The binder covers a patch of a DUF2141 domain-containing protein from Vibrio, made up of several strands, neighbouring proline-rich loops and a short helical stretch. It is a 65-residue minibinder. All structures and binding outcomes here are computed predictions, not laboratory measurements.

Target sequence: MFRQGALLLATTVLFACNESTPVSNATHTLTLEVATSQTKGDVYVELYQGETSIETRWLNPDALRQPVVFSDIKQGEYAIVVYQDLDGNHELTMSGPIPQEPIGYSNNPRLMGPPSFALVSFAVTKDSTQKITLLDYRS

Starting binder: QESVRMSFREQRRIWVKYYLRENGLDDLLAAFEKHEDEHMKFLEELEAKPFSEQMKLYIEKYRGQ

Computed backbone of the complex, before any changes:
């Protein structure tokens, strides 16, 4: 599969698969697949580059039957947070430190404390897919 | 359109306060609340460690302060 890079790539943008690309201008497609046991509740998706939020989306749960696609993603370190808003208030409801709604993070950690970027981050260096499973931390 | 989220830093802050209260460390909780930025920066440098170890080191550093 060929990937055409950013507008500023000079002579290297046209190389075949598995070619190295210049770091600063190459972009990739990041695909997110979300697994949840809940059939209701709008889904909040937030993409971080480093600790900076760069994109948010609200999706109805039926949209999760298809992957969520982020286009024009530059090489870098990213994290994804997903939660399902079961009561429709557009807030992540908490009881102390425990989320009261299904939530998932990139790398699918079993959290024994707060999430951290180091724990949930992944590198984007080519087109790739992240699979996130929402968990119920209330139990 | 504004996102409704709880940042990584805010989630850590909630966990720290919860941990201190549940372990009966009310004096240290008060110190944490008074000096949150300094104490959070100390803990953030330890984020690669398990949270229980982060809290052990935090308690060792700031108990009696």
């Amino acid at each position: 599969m060929f990937r055409q890079g950013a507008l500023l790539l000079a002579t290297t943008v046209l190389f075949a698969c598995n070619e190295s690309t210049p770091v600063s201008n190459a972009t990739h497609t990041l695909t997110l697949e979300v697994a949840t046991s809940q059939t209701k509740g709008d889904v909040y998706v937030e993409l971080y580059q480093g600790e900076t939020s760069i994109e948010t989306r609200w999706l109805n749960p039926d949209a999760l039957r298809q992957p969520v696609v982020f286009s024009d993603i530059k090489q870098g370190e990213y994290a994804i947070v997903v939660y399902q808003d079961l009561d429709g208030n557009h807030e992540l409801t908490m009881s102390g430190p425990i989320p009261q709604e299904p939530i998932g993070y990139s790398n699918n950690p079993r959290l024994m404390g707060p999430p951290s970027f180091a724990l949930v981050s992944f590198a984007v260096t080519k087109d790739s897919t992240q699979k996130i499973t929402l968990l119920d931390y209330r139990s | 359109q504004e996102s409704v989220r709880m940042s990584f830093r805010e989630q850590r802050r909630i966990w720290v306060k919860y941990y201190l209260r549940e372990n009966g460390l009310d004096d240290l909780l008060a110190a944490f609340e008074k000096h949150e930025d300094e104490h959070m920066k100390f803990l953030e440098e330890l984020e690669a460690k398990p949270f229980s170890e982060q809290m052990k080191l935090y308690i060792e550093k700031y108990r009696g302060q």

## Variant 1: V4I+I14V+Y18D

The binder's V4 lies in a short strand against target H90 and E91, while I14 and Y18, in the first helix, meet target P97. This variant is predicted to be a weaker binder than the running best, here the starting design. It has no reliable placement on the target, so contacts cannot explain the loss.

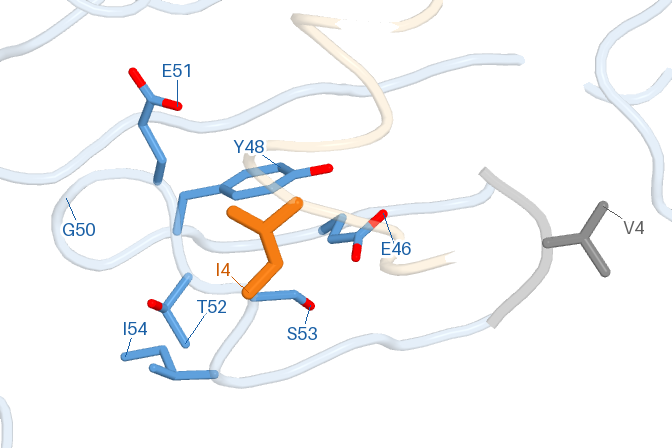
V4I laid onto the earlier pose near target E46, Y48 and E51, with the old side chain gray, the new one orange and target residues blue. Dashes in these pictures mark polar contacts in a single prediction; the description keeps to bonds found in a majority of the models.

## Variant 2: F8Y+Q11S+E47Y

Binder F8 sits among target Y48, P115, S116 and V120, and Q11 hydrogen-bonds to target Y105. Binder E47, in the third helix, touches target S116 and A118, near the similarly charged E51. The variant is modelled to bind far less tightly, and its position is uncertain. One possibility is that tyrosine's hydroxyl fits poorly into F8's largely nonpolar site.

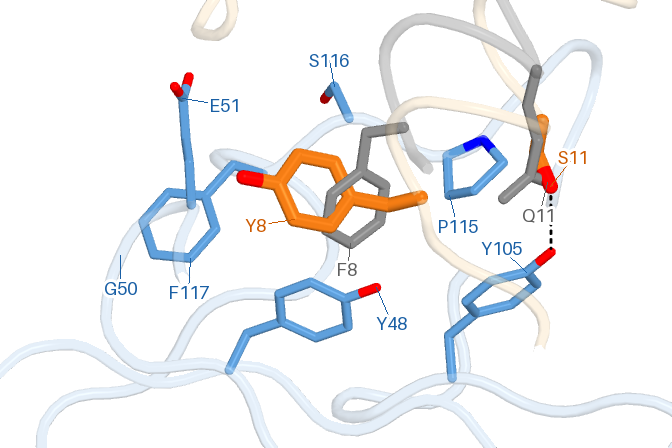
F8Y and Q11S near target Y48, Y105, P115 and F117.

## Variant 3: F51R

Binder F51, in the fourth helix, rests against target G113 and P114. Predicted affinity after F51R stands far below that of the running best. No dependable binding arrangement emerges. Glycine and proline offer a flat ring a surface to lie on, but probably little to compensate for burying a charge.

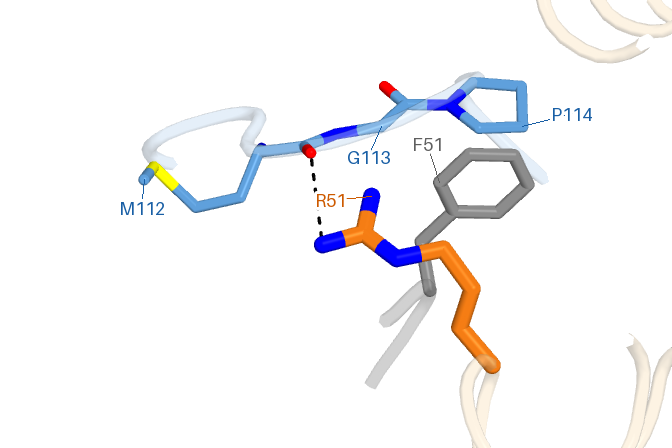
F51R beside target M112, G113 and P114.

## Variant 4: R12F+Y18E+E47A

Binder R12 touches target P114, Y18 touches P97, and E47 lies near the target's E51. The variant behaves as a severely compromised binder in the prediction, with no trustworthy placement. Removing a likely charge repulsion does not save this combination, and the cause is unresolved.

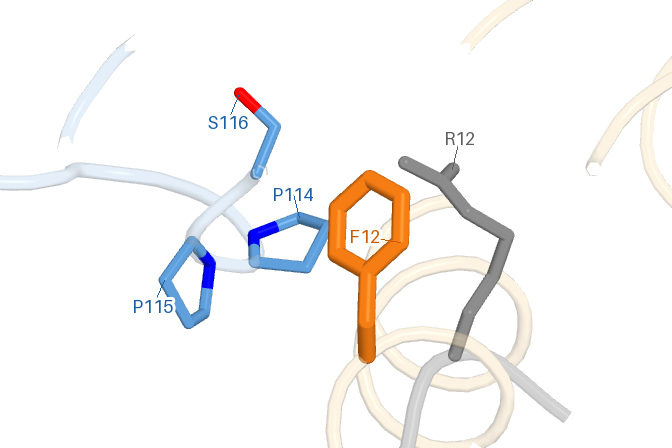
R12F near target P114, P115 and S116.

## Variant 5: E2I+V4I+Q11M

Binder E2 has no lasting target contact, V4 touches target H90 and E91, and Q11 meets Y105 and P115. This variant is expected to bind more strongly and becomes the running best.

Binder I2 and I4 form backbone hydrogen bonds with target M94 and L92, respectively, and M6 gains one to Y48. M11 gives up the Y105 bond but touches P115 and, like I4, M94. Isoleucine favors strands, so better strand pairing and nonpolar burial may both contribute.

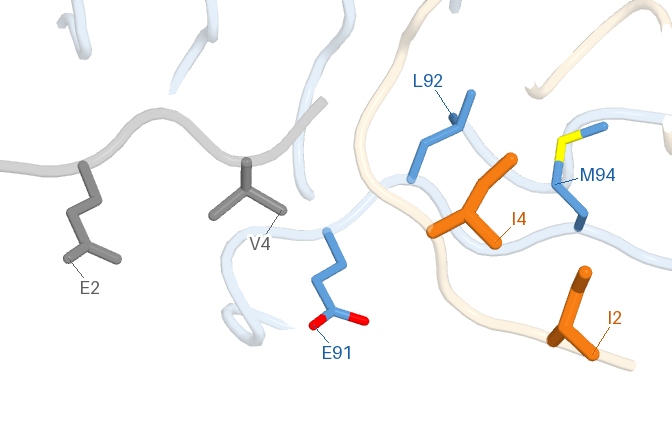
V4I and E2I beside target E91, L92 and M94, with the old binder laid onto the new pose.

## Variant 6: R12M+E47D+F51L

Binder R12 and F51 both meet target P114, F51 also covers G113, and E47 touches S116. Once these substitutions are introduced, the predicted interaction weakens sharply. M12 only grazes P114, while D47 hydrogen-bonds to S116 but stays near the target's negative E51. L51 keeps its predecessor's partners, though perhaps covers them less well than a ring.

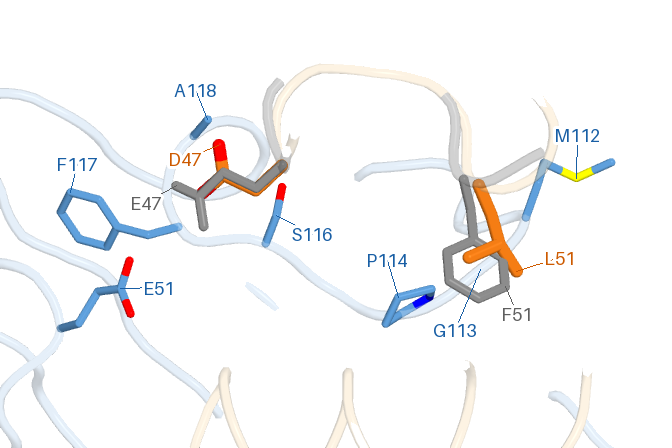
E47D and F51L near target E51, G113, P114 and S116.

## Variant 7: V16T

Binder V16, in the first helix, makes no consistent target contact. The V16T variant is predicted to be a stronger binder and is carried forward. T16 also stays off the target, but binder M6 now reaches target Y83, I14 reaches M94 and W15 reaches M112, while M6 loses its Y48 bond. The benefit seems indirect, perhaps a small shift in how the helix sits.

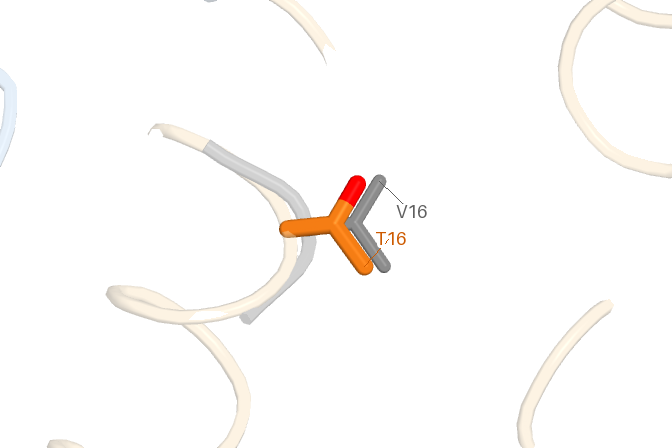
V16T, with no target residue close enough to draw.

## Variant 8: I4V+E47N

Binder I4 pairs with the backbone of target L92 and contacts L92 and M94; E47 remains near target E51. The variant is modelled to bind less tightly. V4 keeps the backbone bond but loses the nonpolar contacts, and binder Q1 and R12 let go of target T93 and P114. These losses may outweigh the new hydrogen bond from N47 to E51.

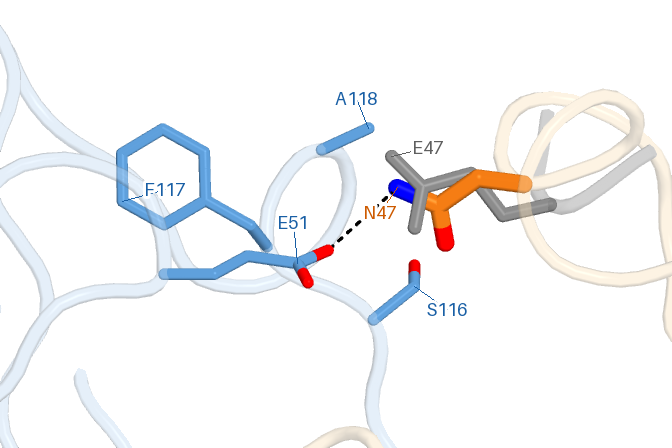
E47N near target E51, S116 and A118.

## Variant 9: I4F+R12V+F51V

Binder I4 lies along target L92 and M94, while R12 and F51 sit by the loop containing P114. Computed affinity falls far below that of the running best, and the binder finds no convincing position. Phenylalanine may crowd the paired strand, or the valines may be too short to cover the loop.

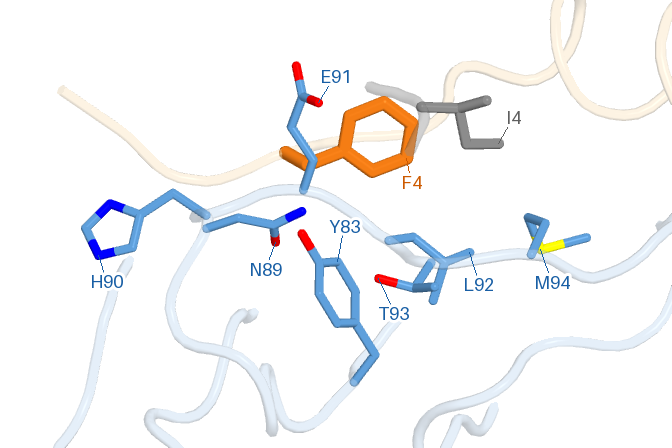
I4F laid onto the earlier pose near target Y83, L92 and M94.

## Variant 10: S3K+M6P+E44V

Binder S3 hydrogen-bonds to target N89 and touches E91. M6, in the loop after the strand, contacts target Y44, V81, Y83 and L92, while binder E44 has no regular partner. The variant behaves as an improved binder in the prediction and becomes the running best.

K3 forms a salt bridge with target D87 and lies against N89 and E91. P6 retains Y83 and L92, and V44 stays clear of the target. Lysine plausibly suits this acidic patch, and proline may stiffen the loop, but neither is tested alone.

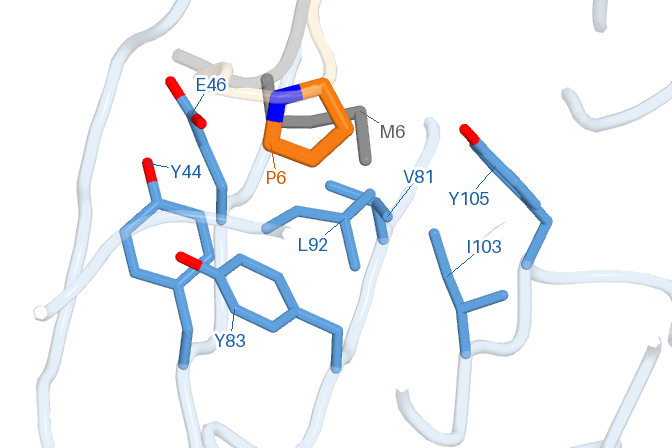
M6P among target Y44, V81, Y83 and L92.

## Variant 11: S7V

Binder S7, just before the first helix, only brushes target Y48. The variant is expected to bind much less strongly. V7 brushes Y48 too; binder F8 gains target A79, and W15 loses M112. These small changes hardly explain the drop. Serine often caps the start of a helix through its hydroxyl, which valine cannot do.

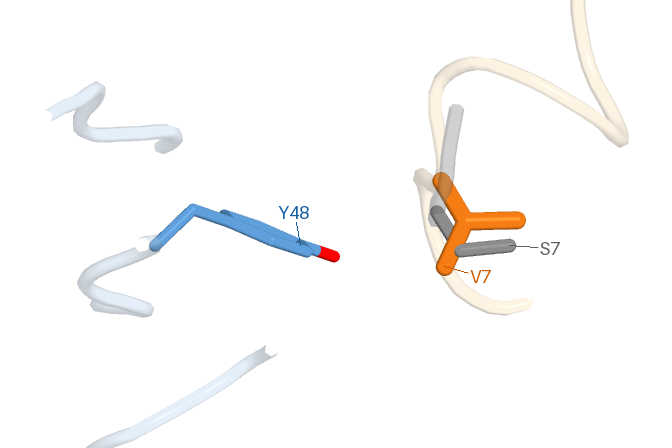
S7V beside target Y48.

## Variant 12: Q1G+F8I+R12Y

Binder Q1 touches target T93 and S95, and F8 contacts Y48, E51, P115, S116, F117 and V120. In this running best, R12 forms a salt bridge with target E51. With these substitutions, the modelled interaction weakens greatly.

G1 only skims M94, I8 no longer reaches Y48 or E51, and Y12 trades the salt bridge for contact with P114. Binder W15 and F51 also lose target M112 and G113, respectively. An underfilled site around position 8 is one plausible contributor.

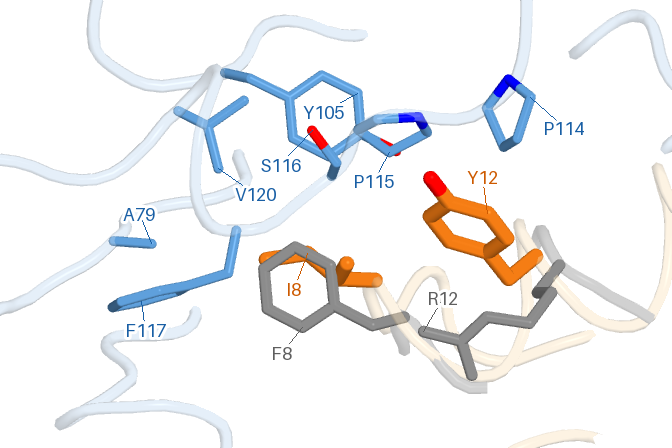
F8I and R12Y near target P114, P115, F117 and V120.

## Variant 13: I4R+S7I+W15L

Binder I4 meets target L92 and M94, S7 grazes Y48, and W15 spans P97, M112, G113 and P114. This variant is predicted to be a far weaker binder, and cannot be placed reliably. It brings charge to a nonpolar contact, removes the possible helix cap and shrinks a broad ring; any of these could matter.

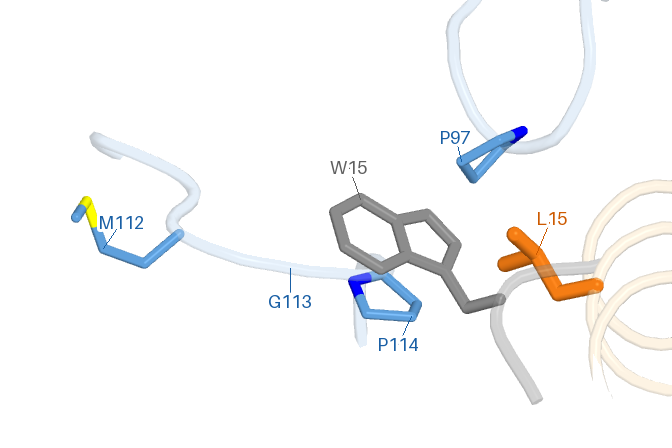
W15L near target P97, M112, G113 and P114.

## Variant 14: R12K+W15L+E47Y

Binder R12 pairs with target E51, W15 bridges the P97 and P114 loops, and E47 touches S116. The variant is computed to bind far less tightly. K12 loses the salt bridge despite keeping the charge, L15 misses M112, and Y47 contacts A118 instead of S116. Binder F51 also loses target G113, suggesting a looser hold on that loop.

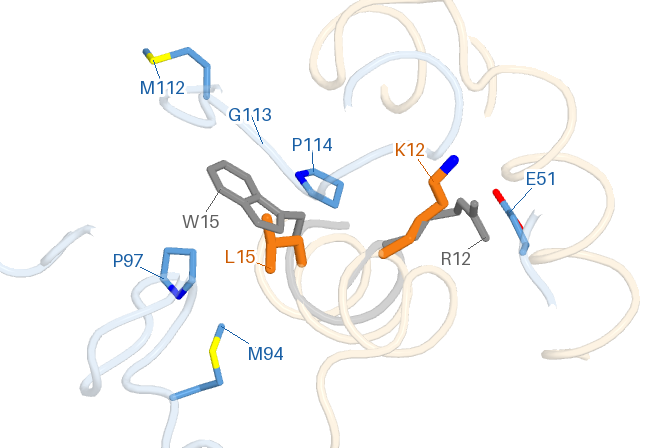
W15L and R12K near target E51, P97, M112 and P114.

## Variant 15: I14V+Y18D

Binder I14 now touches target M94, and Y18 lies against G96 and P97. Predicted affinity stands above that of the running best, and both substitutions are kept. V14 only lightly meets M94, G96 and P97, D18 retains G96 and P97, and binder Q1 loses target S95. The contacts do not explain the gain. The same pair accompanied V4I in the weaker first variant, so its effect appears to depend on the surrounding sequence.

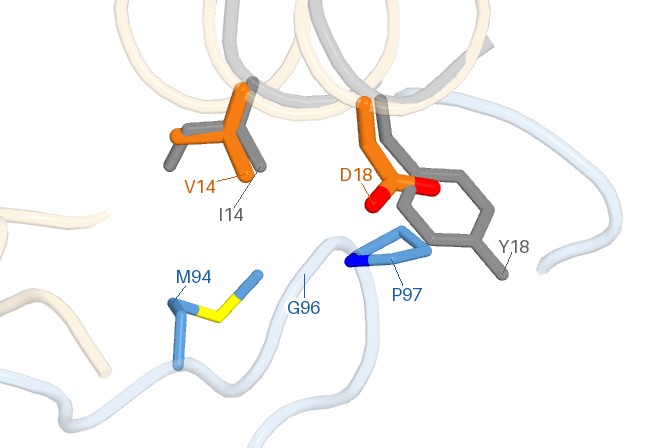
Y18D and I14V near target M94, G96 and P97.

## Variant 16: D26F+S52A+Y62F

Binder D26, in the second helix, and S52 and Y62, in the fourth, have no persistent target contacts. The variant behaves as roughly equivalent to the running best in the prediction and is not kept. The new side chains also stay off the interface, which probably explains the indifference, although binder Q1 regains target S95.

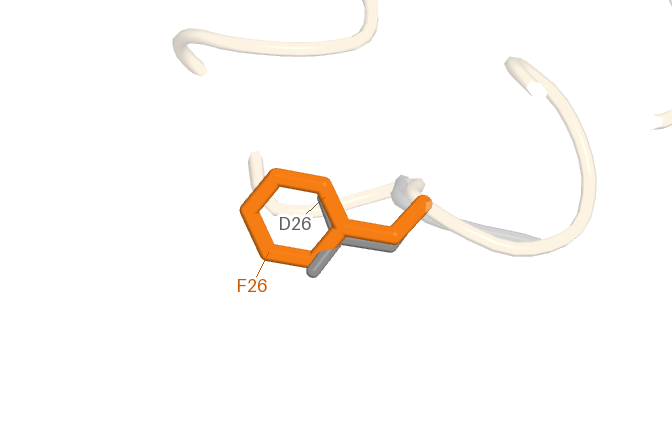
D26F, with no target residue close enough to draw.

## Variant 17: Q1R+K3R+F8D

Binder Q1 touches target T93, K3 bonds to D87 and T93, and F8 occupies the site lined by Y48, P115, F117 and V120. The variant is expected to bind much less strongly, with no credible placement. Aspartate is the likeliest suspect, since it would put a negative charge into a largely nonpolar site beside target E51, but it is not tested alone.

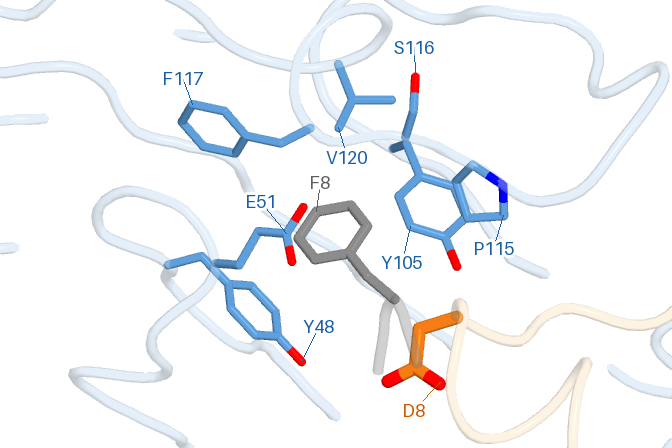
F8D laid onto the earlier pose near target Y48, E51, P115, F117 and V120.

## What the target wants

The best design is variant 15, carrying E2I+S3K+V4I+M6P+Q11M+I14V+V16T+Y18D+E44V. Its modelled interface is confident, and it is predicted to bind far better than the start.

Final binder: QIKIRPSFREMRRVWTKDYLRENGLDDLLAAFEKHEDEHMKFLVELEAKPFSEQMKLYIEKYRGQ

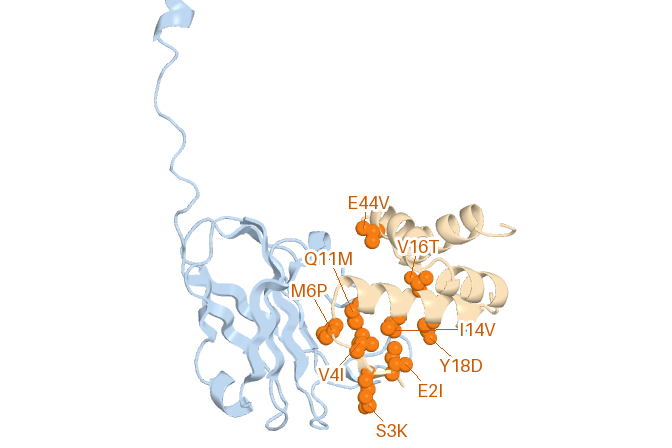
The whole final complex, with the target pale blue, the binder pale orange and side chains that differ from the start as orange spheres.

The predictions favor a binder strand that pairs with target L92 and M94, with isoleucines at binder positions 2 and 4. Positive side chains at 3 and 5 suit target D87 and E46. Proline at 6 fits against target Y83 and L92, and methionine at 11 against M94 and P115.

They also favor keeping the binder's aromatic residues: F8 by target Y48, F117 and V120, W15 across the proline-rich loops, and F51 on G113 and P114. Every variant that replaces one of these, or binder R12, fares far worse, although only F51R is tested alone. Avoid charged or smaller replacements for those rings, and branched nonpolar residues in place of binder S7. Binder positions 14 and 18 can accept smaller side chains in the right background, and no variant that alters binder E47 improves predicted binding, despite the negative charge nearby.